Target, an HTH HARE-type domain-containing protein from Verrucomicrobiae: MESKNKKKDPVQQFLELRKNLKQERMELVEQIQRIDDALASTMTEAKKQPNIESLKQPRAKRNKMSLKNAVIKITAQKPKTKNEIMSALNDIGYVFSSATPINSLNATLYSKGQFINKKGYFSPAKR

Starting design, a 68-residue minibinder: SDVERRVLALALRYVDAGPEAEPEYYKAIAEITDDELGEDDEVDEDEYIRYFNRYSEMFERFRRELRQ

In silico complex, binder last:
Amino acid sequence: MESKNKKKDPVQQFLELRKNLKQERMELVEQIQRIDDALASTMTEAKKQPNIESLKQPRAKRNKMSLKNAVIKITAQKPKTKNEIMSALNDIGYVFSSATPINSLNATLYSKGQFINKKGYFSPAKR
Amino acid sequence: SDVERRVLALALRYVDAGPEAEPEYYKAIAEITDDELGEDDEVDEDEYIRYFNRYSEMFERFRRELRQ
Repeated sequence: MESKNKKKDPVQQFLELRKNLKQERMELVEQIQRIDDALASTMTEAKKQPNIESLKQPRAKRNKMSLKNAVIKITAQKPKTKNEIMSALNDIGYVFSSATPINSLNATLYSKGQFINKKGYFSPAKR
Repeated sequence: SDVERRVLALALRYVDAGPEAEPEYYKAIAEITDDELGEDDEVDEDEYIRYFNRYSEMFERFRRELRQ
């Protein structure tokens, strides 16, 4: 029973959240200003070098198979955990476009009506 | 905005939830994402993942702030 830290006035809770969001907004505005300043500096550099796109990572659009279809294939035979699915994706050579592949996998696994989750084991919902 | 309001309400509901609630709130985030992008077959997979991740990060930020 933890009532000690709870000021359970909904108005007070809302006011504190609003105050925190205002502070965060101000910090974001300052960060946007710094980004604008940095972009002004890097615009000159980008103008100087006409397409350093060789440094960009290839997008996952070049995979032979979508992430959804790859996960369906991996889990078709038996349900698998996220870690098992991630390992299988690496084994087949799937290339993620994101710096955080687990987040992309979560998006796919929890997409509407695609997969069943039973205690951390995922399998295709239908067919 | 409407999306921020929905994500905030979700974060309040699950403010003290542990990892066992992940299926519930990720499913809700997916529903928010579907509502924003529409459910037709023309939704690009990369676009869906990008929006889902944006809303997931917003959800976690709101939970963190509500706990303070």

Every structure and binding effect described here was computed, not measured.

The site centred on target residues N103 to K112. Binder Y48, I49, F52 and N53, on helix 3, lay along this stretch, while Y26 on helix 2 rested against target Y110. Binder E45 hydrogen-bonded to the backbone of target L67 and K68. Binder E22, E39 and R61 formed salt bridges with target K82, K112 and E24, respectively, and binder L8, F62 and L66 covered a hydrophobic patch at target L17 and L21.

## Candidate 1

With P23→V, E39→Q and E65→L, the predicted association with the target deteriorated. Binder P23 and E65 had only grazed the target, whereas E39, in a loop, had paired with target K112. Glutamine lacks the charge for that salt bridge, which may have contributed, but the variant could not be placed reliably. The starting design remained the running best.

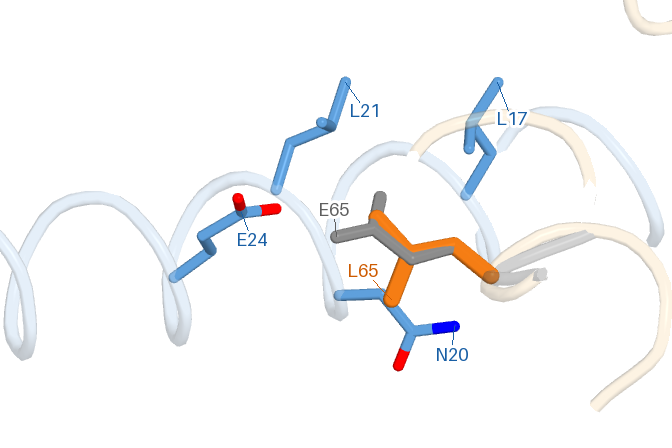
E65→L near target L17, L21 and E24, overlaid on the earlier pose, with the old side chain gray, the new one orange and target residues blue. Only one of the repeated predictions is pictured each time, with dashes for its possible hydrogen bonds; the text counts only contacts that most of the models share.

## Candidate 2

The model suggested that D2→E, Y26→N, I49→E and E65→L left affinity lower than before. No dependable complex emerged, so only the old contacts offered clues. Asparagine removed the ring that had met target Y110, and glutamate put a charge where binder I49 had fitted against target S104 and A107. Either could have been costly.

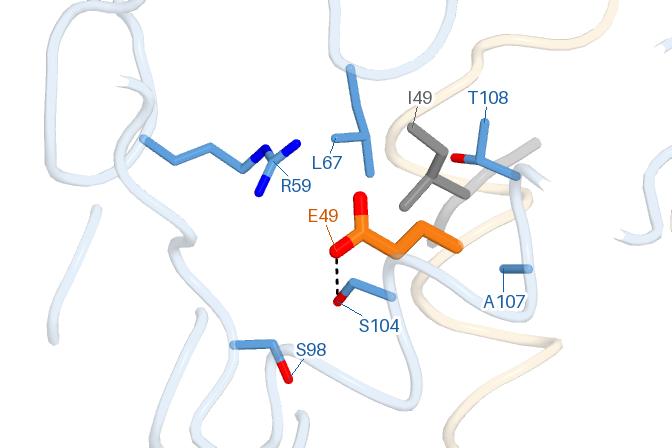
I49→E beside target L67, S104, A107 and T108.

## Candidate 3

Against the running best, Y26→S, A30→E, F52→W and R61→Y were predicted to make a far poorer binder. Its position on the target was uncertain. The changes removed both the ring facing target Y110 and the charge paired with target E24, while adding an acid near target S111 and bulk near N106 and A107. Their effects could not be separated.

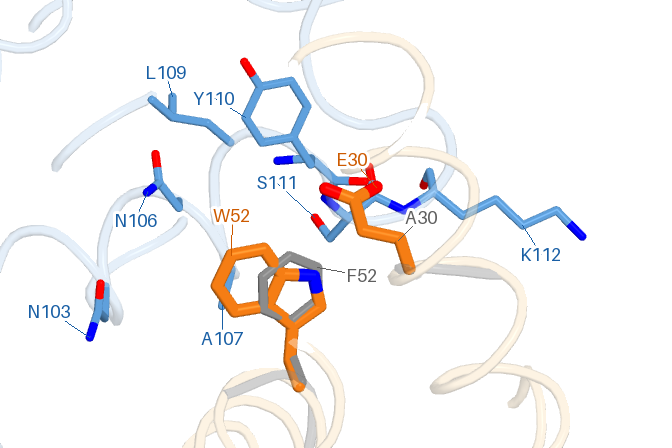
F52→W and A30→E, overlaid on the earlier pose, with target N106, A107, Y110 and S111.

## Candidate 4

Once K27→I, F52→Y, N53→Q and F62→D were made, binding was expected to decrease sharply. Binder F62 had lain against target L21, a hydrophobic partner ill suited to aspartate. The changes at 52 and 53 also enlarged side chains facing target N103, N106 and A107. Without a trustworthy pose, both explanations stayed tentative.

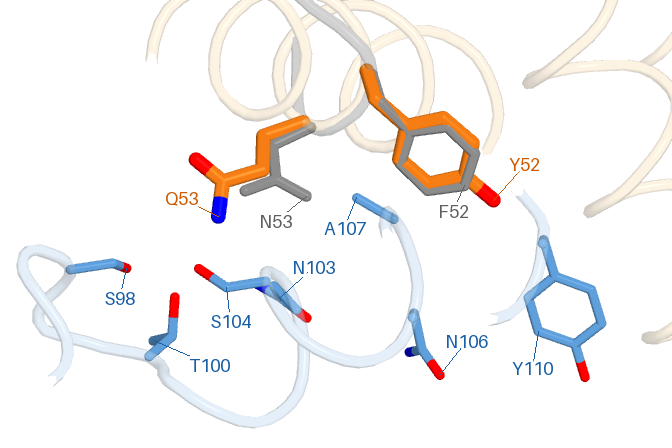
N53→Q and F52→Y, overlaid on the earlier pose, near target N103, N106 and A107.

## Candidate 5

With L12→R, D44→P and N53→S in place, modelled binding was much stronger than for the running best. Binder N53 had pressed against target N103, whereas the smaller serine only skimmed N103 and S104. The binder shifted, and its unchanged E57 gained a hydrogen bond to target N103.

Serine may have made room for this arrangement. Neither R12 nor P44 held a steady contact, although proline could have stiffened the loop before helix 3. No change was isolated, and all three were carried forward.

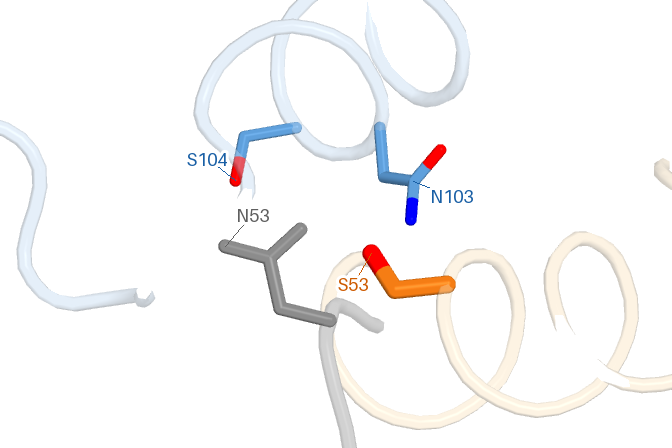
N53→S beside target N103 and S104.

## Candidate 6

Introducing P23→Y, E39→Q and Y48→W was predicted to lower binding greatly. Binder Y48 had fitted against target A107 and S111, where tryptophan may have been too broad, and glutamine again removed the charge facing target K112. No reliable pose was available to check either idea.

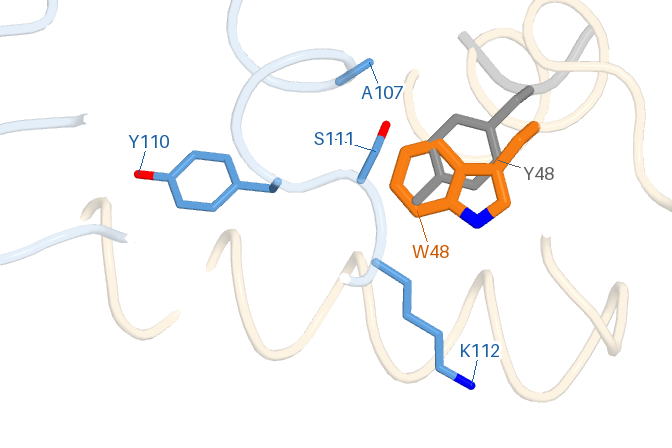
Y48→W among target A107, Y110, S111 and K112.

## Candidate 7

With D40→G, E42→D, F52→W and E65→L, the computed association improved. Binder W52 kept the contacts with target N106 and A107, offering them a larger ring. Binder E65 had sat near the like-charged target E24; in the shifted pose, L65 lay against target R25, whose long side chain offers a nonpolar surface.

Better packing and less repulsion were plausible causes, since loop positions 40 and 42 had no lasting contact before or after. All four changes joined the running best. F52→W and E65→L had both appeared in losing candidates, a reminder that a group's result does not judge each member.

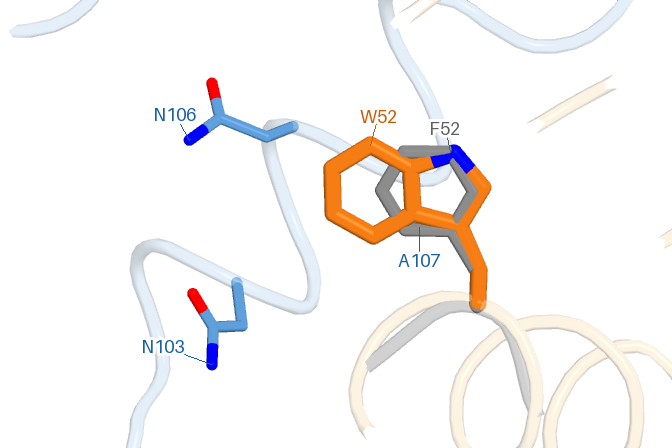
F52→W with target N103, N106 and A107, the old binder overlaid on the new pose.

## Candidate 8

The model suggested that W52→Y, F62→Y and L65→E left affinity lower than before. Binder Y52 still met target N106 and A107, but the pose moved, and positions 62 and 65 lost their respective contacts with target M26 and R25. This hinted that the end of helix 3 was better kept hydrophobic, though the smaller ring at 52 may also have mattered.

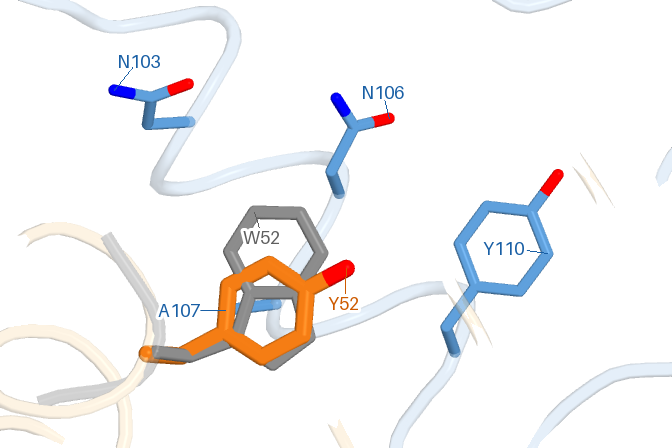
W52→Y with target N106, A107 and Y110, the old binder overlaid on the new pose.

## Candidate 9

Against the running best, R5→A, Y26→M and E45→Q were predicted to give a much poorer binder. The complex was poorly defined. Methionine removed the ring lying against target N106 and Y110. Glutamine neutralized binder E45, possibly weakening its hydrogen bonds to target L67 and K68, since backbone NH groups are good partners for a carboxylate.

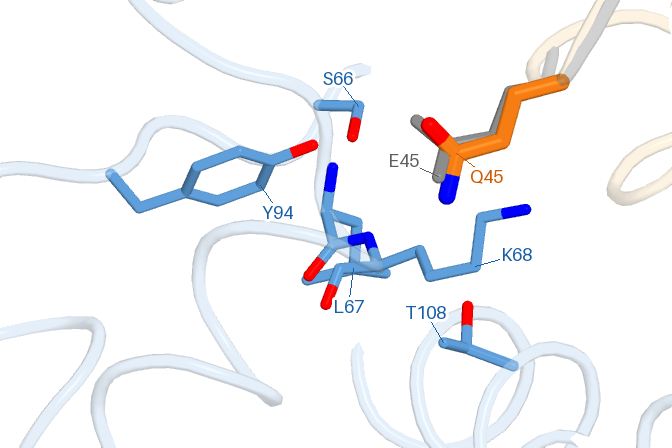
E45→Q, overlaid on the earlier pose, near target S66, L67 and K68.

## Candidate 10

Once E22→R, E39→I and L65→D were included, binding was expected to fall steeply. Each change opposed an existing interaction: arginine reversed the charge facing target K82, isoleucine could not pair with target K112, and aspartate removed the nonpolar contact with target R25. These were inferences from the old contacts, as the variant found no convincing pose.

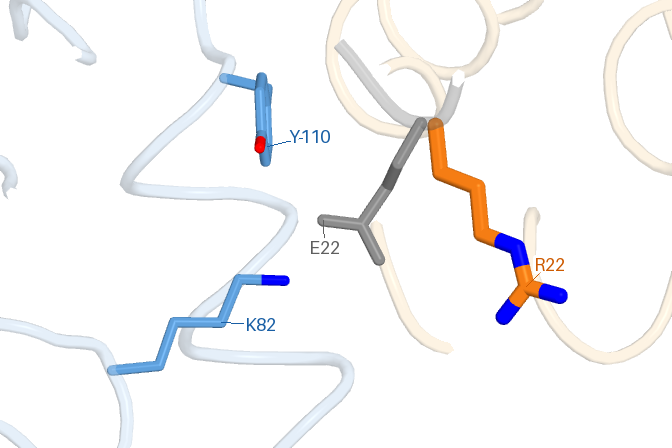
E22→R, overlaid on the earlier pose, with target K82 and Y110.

## Candidate 11

With R5→E, E45→D, Y48→S and E57→G in place, predicted binding was far weaker. The new contacts could not be assigned, but three interface side chains had been shortened. Aspartate had less reach toward the target backbone, serine offered little surface to target A107 and S111, and glycine had no side chain to bond with target N103.

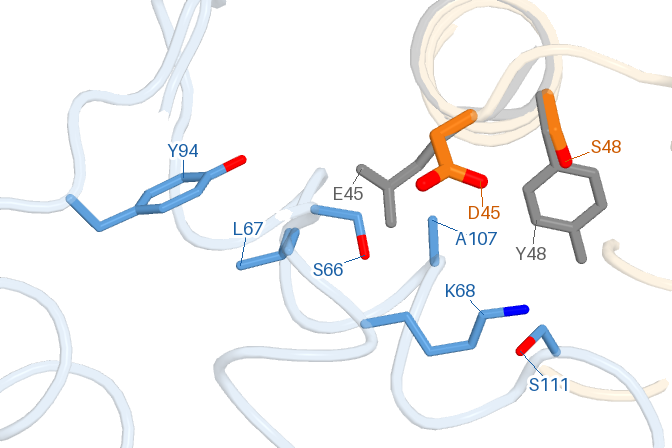
E45→D and Y48→S, overlaid on the earlier pose, with target L67, K68, A107 and S111.

## Candidate 12

Introducing E22→K, P23→M and Y48→L greatly lowered computed binding. Binder E22 had formed a salt bridge with target K82 and a hydrogen bond to Y110, so lysine probably replaced attraction with repulsion. The proline against target Y110 and the ring against A107 and S111 were replaced too, and no clear pose emerged to apportion the loss.

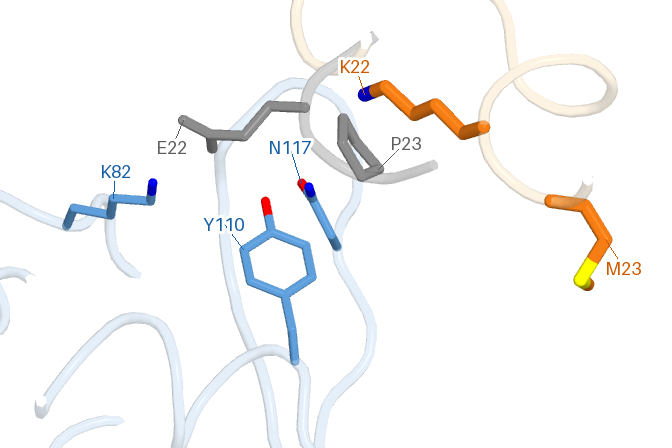
E22→K and P23→M, overlaid on the earlier pose, near target K82, Y110 and N117.

## Candidate 13

With R5→A, E45→D and L65→V, the modelled association deteriorated. Binder D45 kept the charge but lost the backbone hydrogen bonds, only brushing target S66 and K68. The binder moved, with V65 meeting target I35 instead of R25, while position 5 remained without a steady partner. Side-chain length at 45 therefore seemed to matter, although it was not tested alone.

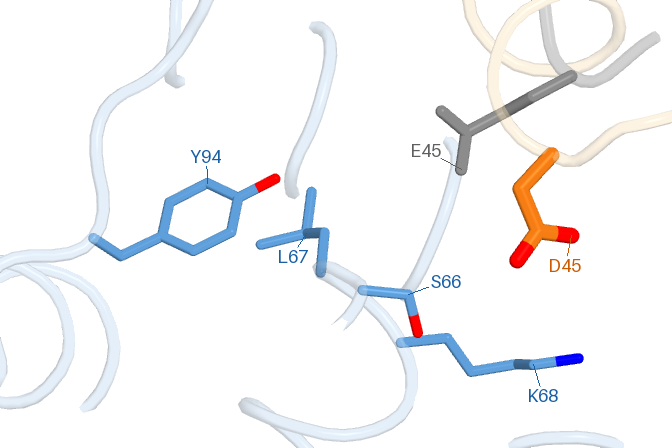
E45→D beside target S66, L67, K68 and Y94.

## Candidate 14

The model suggested that K27→Y, E45→F and S53→N left affinity far lower than before. Binder Y27 stayed against target Y110, and N53 regained its contact with target N103. F45, unable to make glutamate's hydrogen bonds, lay against target T108 and S111 instead, and in the altered pose binder Y48 lost target A107. The new packing apparently did not make up for these losses.

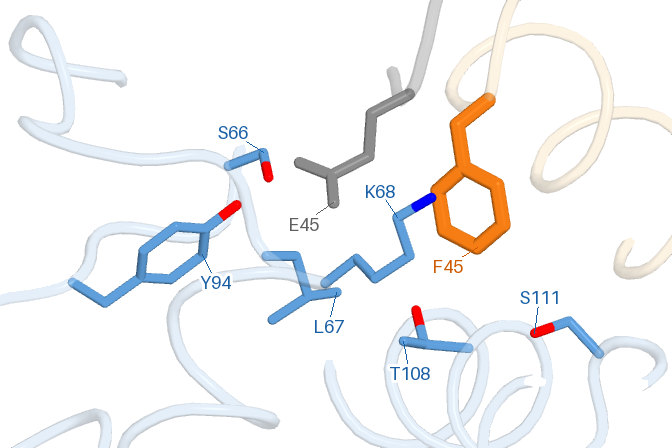
E45→F with target L67, K68, T108 and S111.

## Candidate 15

Against the running best, P19→D, Y26→D and E45→A were predicted to produce a far poorer binder. Binder P19 had no regular partner, so the likelier causes were losing the ring against target N106 and Y110 and the carboxylate at target L67 and K68. The variant's placement was unresolved.

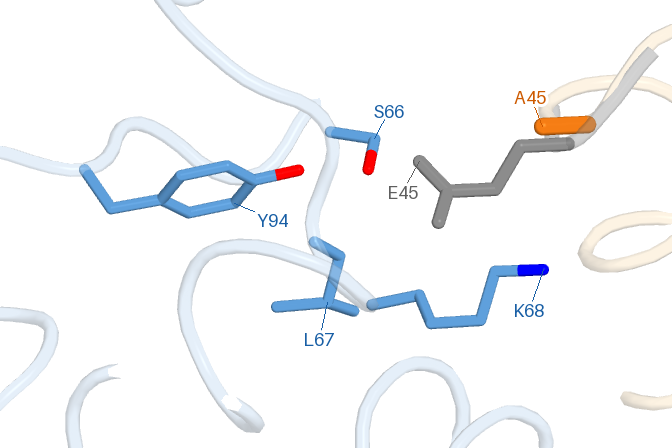
E45→A, overlaid on the earlier pose, near target S66, L67 and K68.

## Candidate 16

Once Y26→V, Y48→T, W52→I and E57→L were combined, binding was expected to drop sharply. Three aromatic residues covering target N106, A107, Y110 and S111 became smaller, β-branched ones, which may have left gaps, and leucine could not hydrogen-bond to target N103. No credible complex was obtained, but hydrophobicity alone seemed insufficient here.

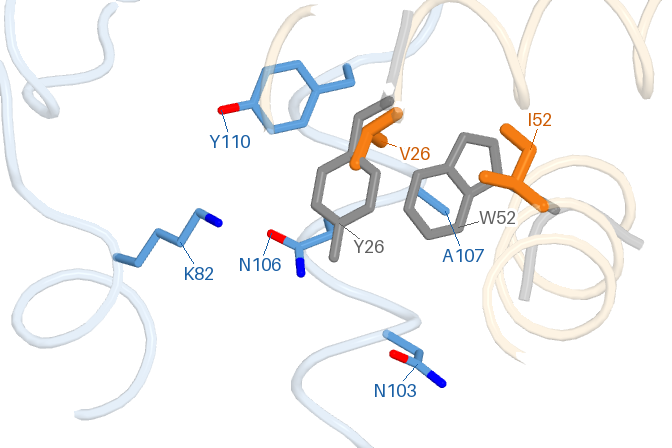
Y26→V and W52→I, overlaid on the earlier pose, with target N106, A107 and Y110.

## Candidate 17

With E45→F, I49→E, W52→F and M58→R in place, computed binding was much weaker. The pose shifted, and binder F45 lay against target A107 and T108, away from the backbone that glutamate had held. Binder E49 gained a hydrogen bond to target S104, F52 stayed against N106 and A107, and R58 made no steady contact. The new bond apparently could not offset those lost at 45.

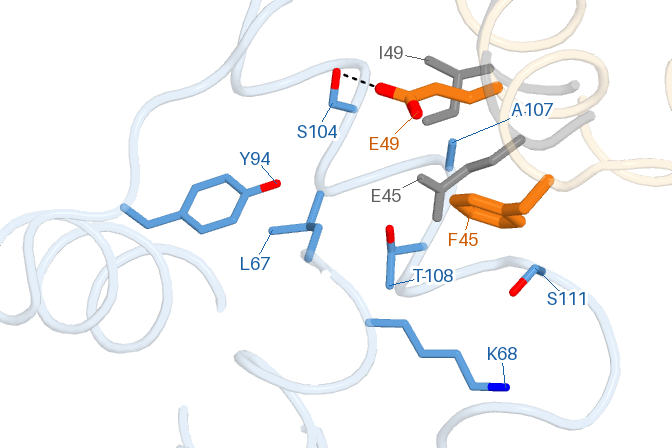
E45→F and I49→E with target L67, K68, S104, A107 and T108.

## Candidate 18

Introducing Y26→M, E57→L and R61→L was predicted to reduce binding severely. Binder R61 had by now only a glancing contact with target V29 and Q33. Losing the ring against target Y110 or the hydrogen bond to N103 thus seemed more likely to blame, though the variant's pose was too uncertain to tell.

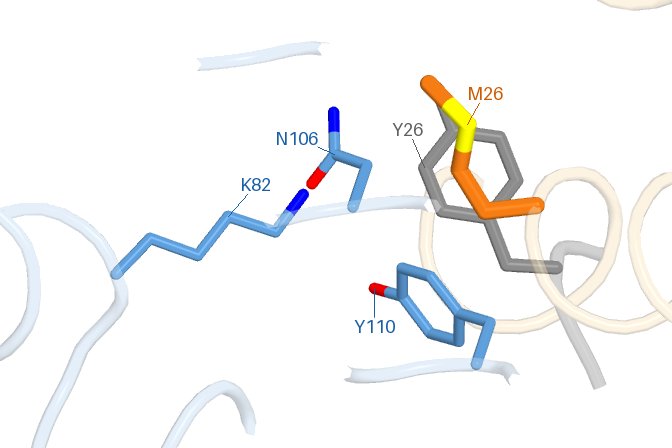
Y26→M beside target K82, N106 and Y110.

## Candidate 19

With P23→A, Y26→N, P44→D and S53→N, the predicted association deteriorated greatly. In a displaced pose, binder A23 only grazed target Y110, while N26 kept that contact but lost target N106. Positions 44 and 53 made little or no contact either way, so contacts did not reveal the cost of undoing these two changes from candidate 5.

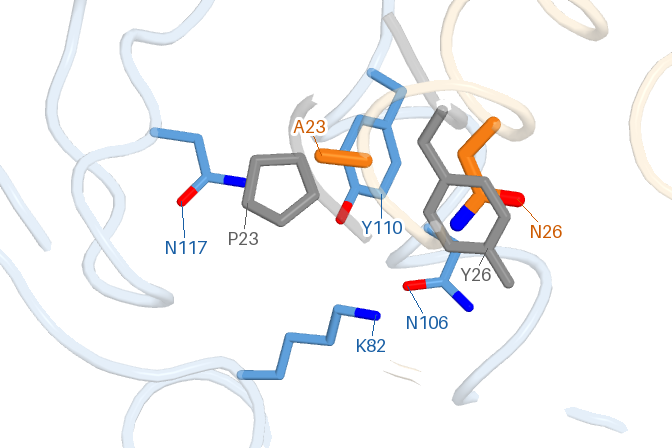
Y26→N and P23→A with target K82, N106, Y110 and N117.

## The best design and its interface

Candidate 7 was the best overall: SDVERRVLALARRYVDAGPEAEPEYYKAIAEITDDELGEGDDVPEDEYIRYWSRYSEMFERFRRLLRQ

It carried L12→R, D44→P and N53→S from candidate 5, together with D40→G, E42→D, F52→W and E65→L. It was predicted to bind far better than the start, with a confidently modelled interface.

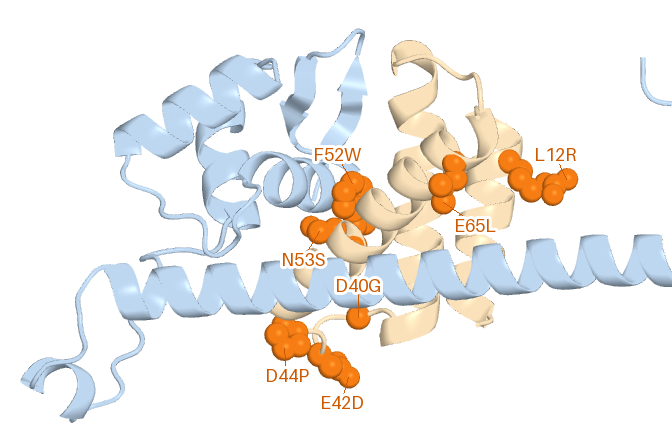
The final complex, with the target pale blue, the binder pale orange and side chains that differ from the start shown as orange spheres.

The predictions favored broad packing over target S104 to S111, supplied by aromatic binder residues Y26, Y48 and W52 and nonpolar I49, with P23 and K27 also meeting target Y110. Around this core they favored glutamates: binder E22 and E39 for target K82 and K112, E57 for target N103, and E45 for the backbone of target L67 and K68. The best design also had a small serine at 53, proline at 44, and hydrophobic F62 and L65 against target M26 and R25.

The predictions disfavored candidates that removed the rings at binder 26 or 48, reversed the charge at 22, neutralized 39, shortened or neutralized 45, or put acids at 49, 62 or 65. Because changes always came in groups, these preferences were inferred, and they were best supported at Y26 and E45, where many different replacements all accompanied weaker predicted binding.